# Reading an antibody interface on RibT

An arginine on a strand of the protein RibT sat in the middle of this site, flanked by two antibody aspartates and two aromatic rings. We followed an antibody Fv through a series of substitutions around it. Every structure, and every verdict on binding, came from computation rather than experiment.

The target: MLIRYKKSYEKIAMGLLSFVPSEKEIKVLLQTIRKYEEDEKWQLFLWKNGDDIIGVVGIHFKNDHEAEIEHISVNPSYRAQGVGRAIILALGTALGEDVRVVPSAAIKSYFENCFREEEKETKD

The starting antibody: VH: QVQLQQSGAELSKPGASVKMSCKASGYTFTVYFMHWIKQRPGQGLEWIGYIHPRFGLIEYNQNFKDKATLTADKSSSTAYMELSSLTSEDSAVYYCARDFKGLLYWGQGTTLTVSS VL: DIQLTQSPSSLAVSAGDNVTMSCKSSQSLSSDNSKREMLAWYQQKPGQSPKLLIYWASNRESGVPDRFTGSGSGTDFTLTISRVQVEDLAIYYCHQDYDTSTFGGGTKLEIK

Predicted complex (target, then binder):
């Protein structure tokens, strides 16, 4: 399930985000975290499975009707279990019919793969 | 300008329930967490919990988990808190507060008096 | 949960004095990576709701006079009010959002 990002989760969130190709450098990763902490249009959520935090999703509210997924990552140990699809569907359900959930260019392939046949694997 | 307009004072009996409201304006209601905070007379601030109006994400202070219920109505930009099984310990001022990245911006408060 | 302990519980000073009050956290309010202190100070004047004064330990909220200064890091934080004015009569609360939200017990400032 989706949960609120808190500073106490910073290490876990950075670990998950580091699997995103654009976020491999520590300087870039710190800038990304800072953006999510400071910009009202940028919101970071975590995905909790039982007591484990196994996923991260960052969204950019483009306007009142569109939310763009800028970052998404699943713990490698939980891949091929439909977690990426579950995160995207949970966003769609939570945002309702008034807000479209769309992928950014950077995660478009990942987004499309989450809904491809079998949907057993998520990419970073 | 950001404004949180809370519902008026409540007078209730022990054992009853009360539902109070917090109407938001001047910002996008559905994007930010809404917190609720209790302040008994002569006492400090006690965090009750928060709700994300769009995602329905809720966290409660453990002390209020069986006392408070948080809801939100996106169409009216209004957050609600219901307090159940009222006792004299529930007599307090209750604040809603908009969360902006951990920073709180408060409503004017709703006074609840529980008397036998 | 993170406990915030404020001291003193109350103090009384003359207008024009400088005052300092403390907030101590049961654990660090910063991370190893970003170094941001997730501590804020709120002012509650009599009959009013709390208002944000200081965020991230040392950043002044818009419209807050420069006589209000926040400092500290880790577990030890300080609010200093220079040249106290009569309108500064209030209770001052610290608040953390590093983890599950909690407040300090407050410091009541009175002006003689």

H: and L: mark the antibody's heavy and light chains, each numbered sequentially, and residues without a prefix belong to RibT. Each step was built on, and compared with, the best design up to that point, which we call the parent sequence.

## The light-chain loops

We began with L:Y98L in CDR-L3, where the tyrosine lay against K7 and S8 and paired its backbone with theirs. This substitution was expected to weaken the complex greatly, and was dropped. No reliable pose emerged, so we could only infer that a branched leucine was a poor stand-in for a flat ring.

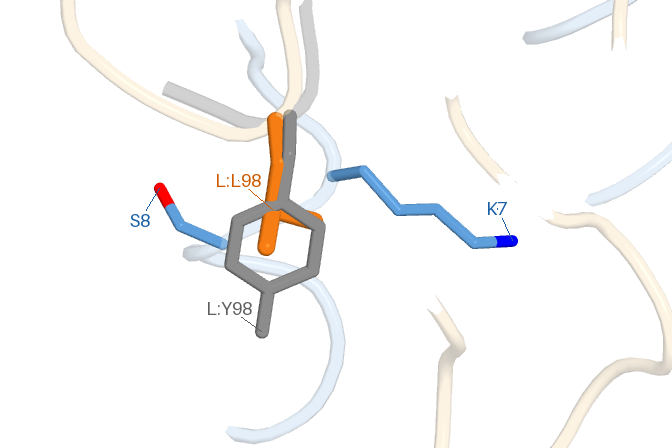
L:Y98L beside K7 and S8, with the old side chain gray, the new one orange and target residues blue. Each close-up shows one of several predicted models, with close polar atoms joined by dashes; the text follows the consensus of the predictions, so the two can differ.

The next step combined H:G102A in CDR-H3 with L:T100V in CDR-L3, whose original residues just grazed R4, the central arginine, and K6, respectively. The binder bearing both was predicted to engage RibT less tightly than the parent sequence, which stayed. The alanine made no lasting contact and the valine still grazed K6, so the contacts explained little.

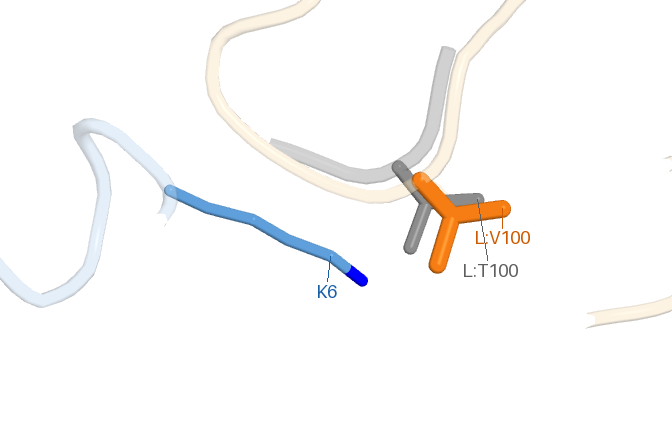
L:T100V beside K6.

Then came L:N33Y in CDR-L1, where the asparagine rested on M14 of a target helix. Predicted binding improved, and this became the parent sequence. The tyrosine spread across E10, K11 and M14, probably covering nonpolar surface that asparagine was too short to reach. That apparently outweighed a few packing contacts lost elsewhere.

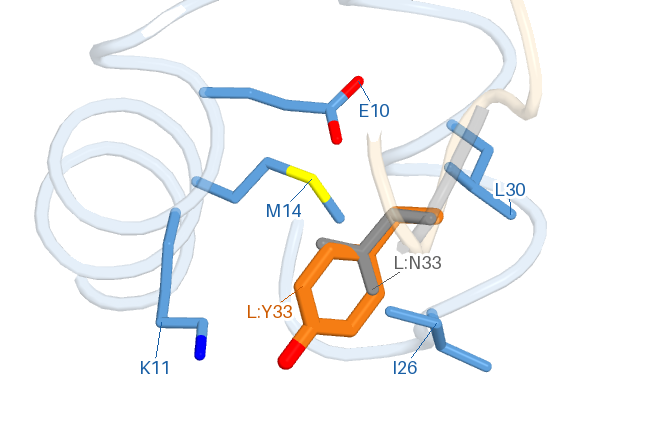
L:N33Y with E10, K11, M14, I26 and L30.

## The central arginine and the neighbouring strands

H:D99E lengthened a CDR-H3 aspartate that formed a salt bridge with R4. It was expected to leave the complex about as stable, and was not adopted. Glutamate kept the bridge, suggesting that the charge mattered more than the exact reach.

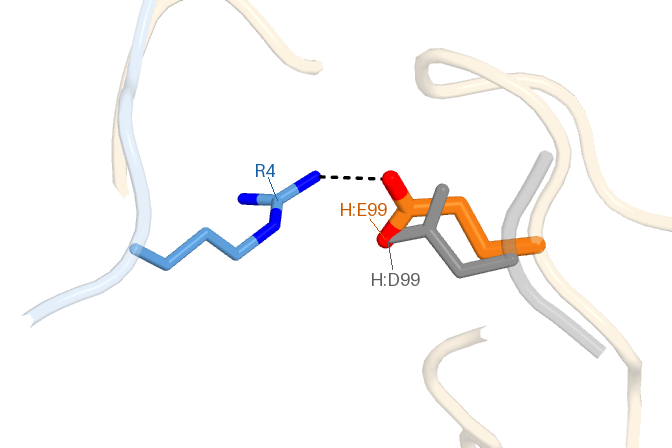
H:D99E beside R4.

We next paired H:F55Y with L:R36K. The CDR-H2 phenylalanine sat among L2, F45, L91, A94 and L95, while the CDR-L1 arginine formed salt bridges with E37 and E38. This binder was modelled to hold RibT about as tightly as the parent sequence, which we kept. Lysine preserved both bridges, and tyrosine traded some hydrophobic contacts for packing on A90 and a hydrogen bond to the L91 backbone, perhaps an even exchange.

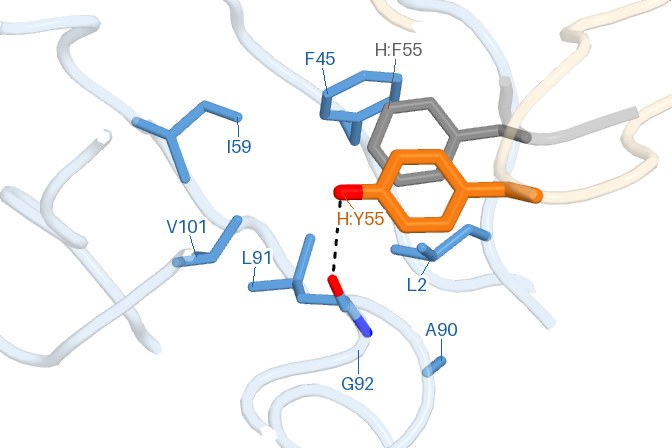
H:F55Y with L2, F45, I59, A90, L91, G92 and V101.

H:H52N replaced a CDR-H2 histidine that only brushed Q43 and F45. Computed binding deteriorated, and the histidine stayed. Asparagine made no sustained contact, and backbone hydrogen bonds from H:K101 to D39 and from L:Y98 to K7 disappeared. A smaller, polar side chain probably left this spot underfilled.

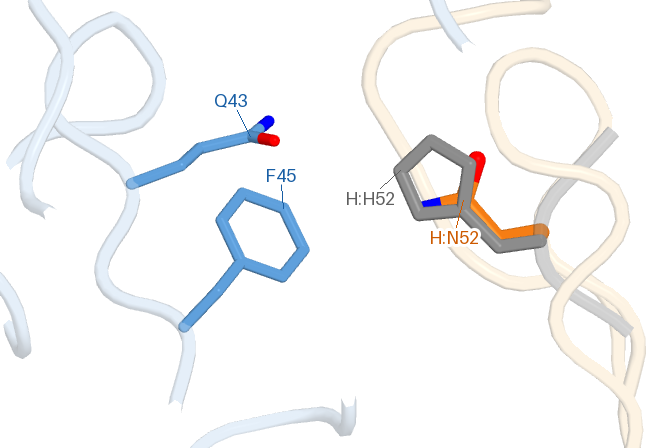
H:H52N beside Q43 and F45.

With H:D99S we returned to the aspartate paired with R4. The complex was expected to be much weaker, so the parent sequence stood. Serine had no stable contact with the target. Set beside the tolerated glutamate, this suggested that a partly enclosed arginine needed its countercharge.

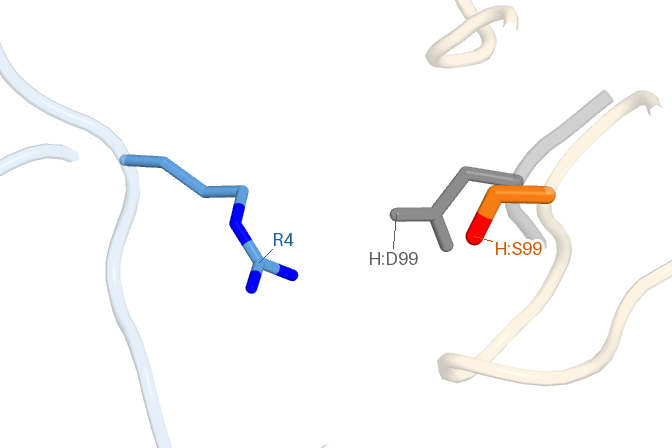
H:D99S beside R4.

H:H52F and H:L57I then changed CDR-H2 together, at the histidine skimming Q43 and F45 and at a leucine lying on L2, I3 and F45. The resulting binder was predicted to engage RibT far more tightly, and both substitutions entered the parent sequence.

Phenylalanine now packed against Q43 and F45, while isoleucine kept the leucine's partners. In CDR-H1, H:T28 and H:T30 gained hydrogen bonds to D64 and D98, although contacts with A94 and L95 were lost. Better filling by the ring was a plausible reason, but neither substitution was tested alone.

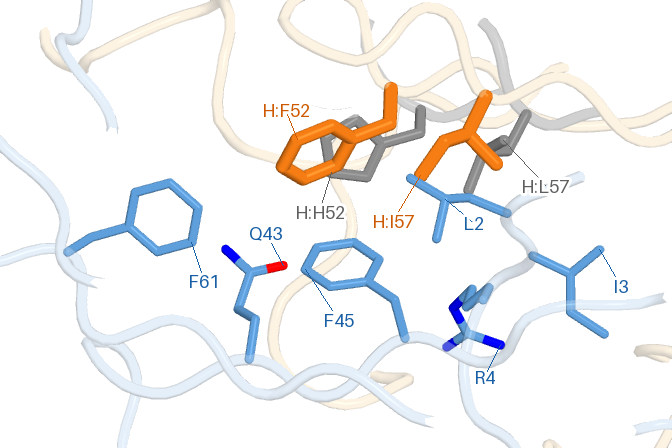
H:H52F and H:L57I with L2, I3, R4, Q43, F45 and F61.

## The rim of the site

L:Y98H revisited the tyrosine on K7 and S8. Predicted binding held roughly steady, and we retained tyrosine. Histidine preserved both the packing and the backbone hydrogen bonds. Given the leucine result, a flat ring seemed to be what counted, with the hydroxyl dispensable.

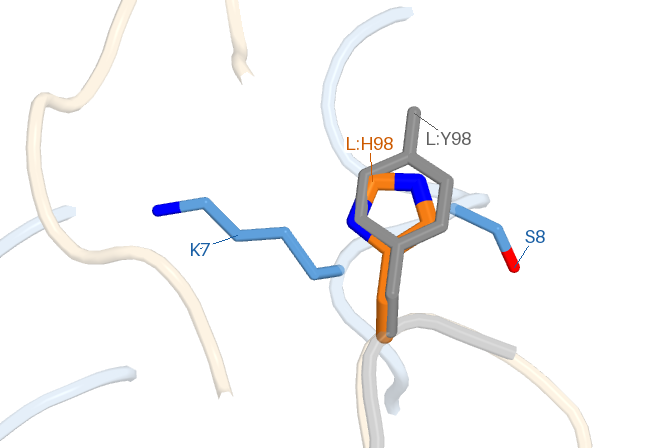
L:Y98H beside K7 and S8.

The following step joined H:V31L to H:D99E. The CDR-H1 valine touched F61 and V99 and made a backbone hydrogen bond to Q43, while the aspartate bridged to R4. The pair was expected to weaken the complex greatly, and was discarded. Glutamate held its bridge, but leucine lay on E40 and F61, losing Q43 and V99, and the hydrogen bonds from H:T28 and H:T30 vanished. The longer side chain may have displaced CDR-H1.

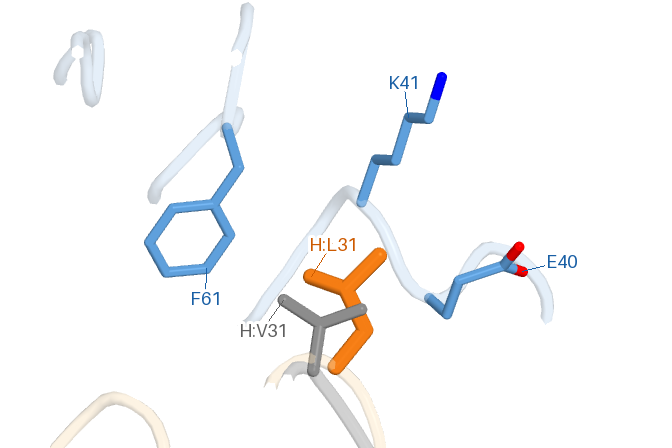
H:V31L with E40, K41 and F61, the old binder laid onto the new pose.

In the light chain, we combined L:S34R with L:Y98G. The CDR-L1 serine hydrogen-bonded to K7, E10 and E37, and the tyrosine covered K7 and S8. This binder was modelled to engage RibT far less tightly, leaving the parent sequence in place. Arginine formed salt bridges with E10 and E37 but lost K7, and glycine kept the backbone bonds without the packing. Losing the ring fitted the earlier pattern, though the arginine might also have contributed.

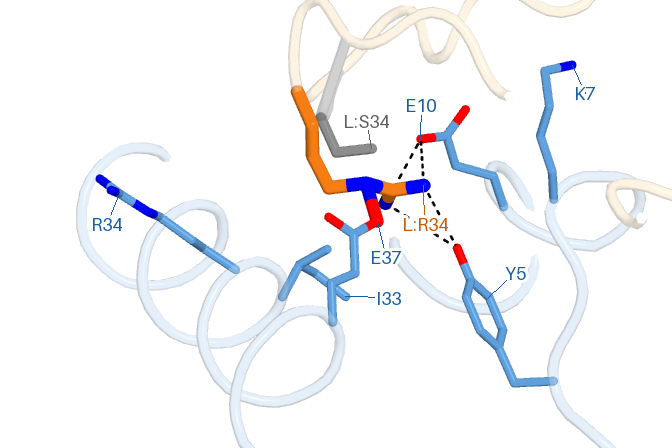
L:S34R with Y5, K7, E10, I33, R34 and E37.

H:V31L was also tried alone, replacing the valine next to Q43, F61 and V99. Computed binding deteriorated, and valine stayed. Leucine kept Q43 and F61 this time, but V99 and the hydrogen bonds from both threonines were again lost, suggesting that the loop needed a compact residue. The drop was smaller than with H:D99E added, so a substitution tolerated alone was apparently not harmless in combination.

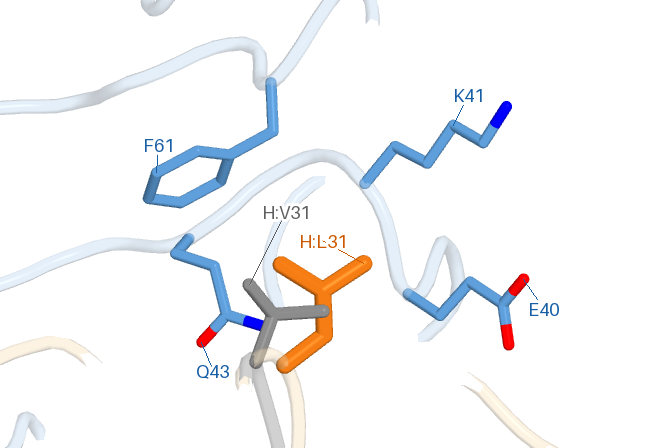
H:V31L with E40, K41, Q43 and F61, the old binder laid onto the new pose.

H:F55W and H:K101R enlarged two side chains at once. The phenylalanine by now nestled among F45, I59, F61, L91 and V101, and the CDR-H3 lysine hydrogen-bonded to the backbone of Y36, D39 and W42. The pair was expected to weaken the complex, and was not kept. Tryptophan lost V101 but bonded to the L91 backbone, while arginine added a bond to the E37 backbone and stopped packing on D39. Extra bulk may have disturbed the fit, though we could not say at which position.

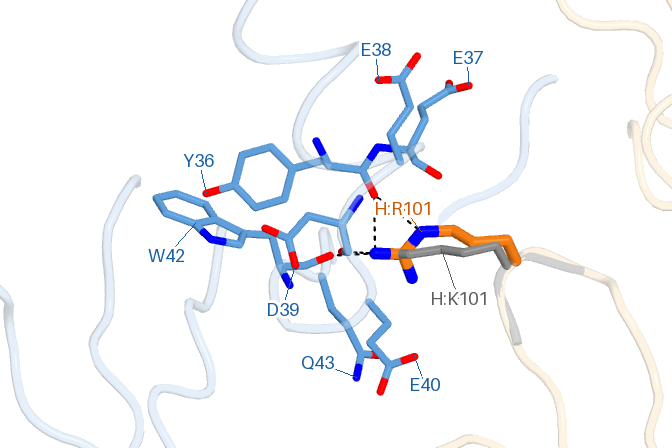
H:K101R with Y36, E37, E38, D39, E40, W42 and Q43.

L:S31D and L:Y33E put two acids into CDR-L1. The serine had touched K7 and hydrogen-bonded to E10, and the tyrosine had covered E10, K11, M14 and L30. This binder was predicted to hold RibT far less tightly, and was set aside. No dependable pose was found; repulsion from E10 and loss of the ring were both plausible causes.

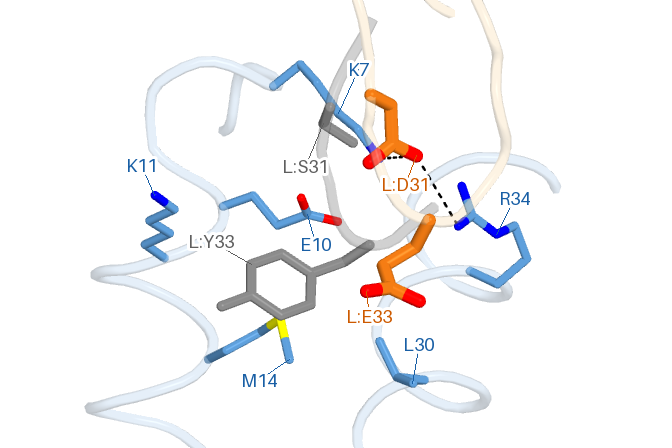
L:S31D and L:Y33E with K7, E10, K11, M14, L30 and R34.

## The whole interface

The best design carried L:N33Y, H:H52F and H:L57I. It was predicted to bind far better than the starting antibody, with a confidently modelled interface.

Its sequence: VH: QVQLQQSGAELSKPGASVKMSCKASGYTFTVYFMHWIKQRPGQGLEWIGYIFPRFGIIEYNQNFKDKATLTADKSSSTAYMELSSLTSEDSAVYYCARDFKGLLYWGQGTTLTVSS VL: DIQLTQSPSSLAVSAGDNVTMSCKSSQSLSSDYSKREMLAWYQQKPGQSPKLLIYWASNRESGVPDRFTGSGSGTDFTLTISRVQVEDLAIYYCHQDYDTSTFGGGTKLEIK

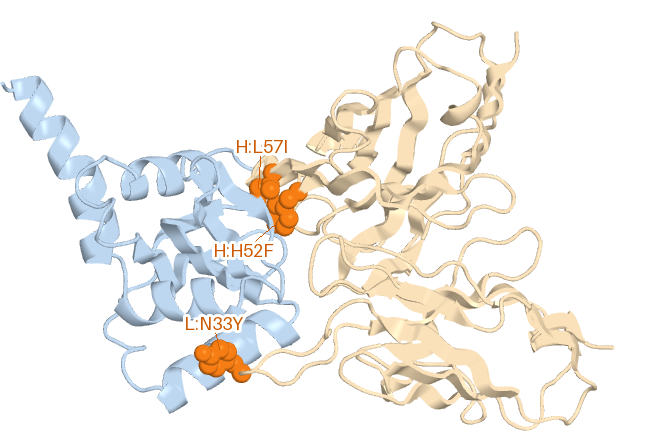
The final complex, with RibT pale blue, the antibody pale orange and the side chains that differ from the start as orange spheres.

The predictions favored an acid at H:99 facing R4, and flat rings at L:98 over K7 and S8 and at L:33 along the helix bearing M14. Around F45 they favored hydrophobic side chains, with phenylalanines at H:52 and H:55 and isoleucine at H:57, and a compact valine at H:31 beside F61. The best model also kept salt bridges from L:D97 to R4, L:D99 to K6 and L:R36 to E38, with H:K101 bonded to the target backbone.

They argued against removing the charge at H:99 or the ring at L:98, shrinking H:52, or lengthening H:31. On the evidence of paired substitutions only, they also discouraged acids near E10 and extra bulk at H:55 and H:101, where added hydrogen bonds brought no predicted gain.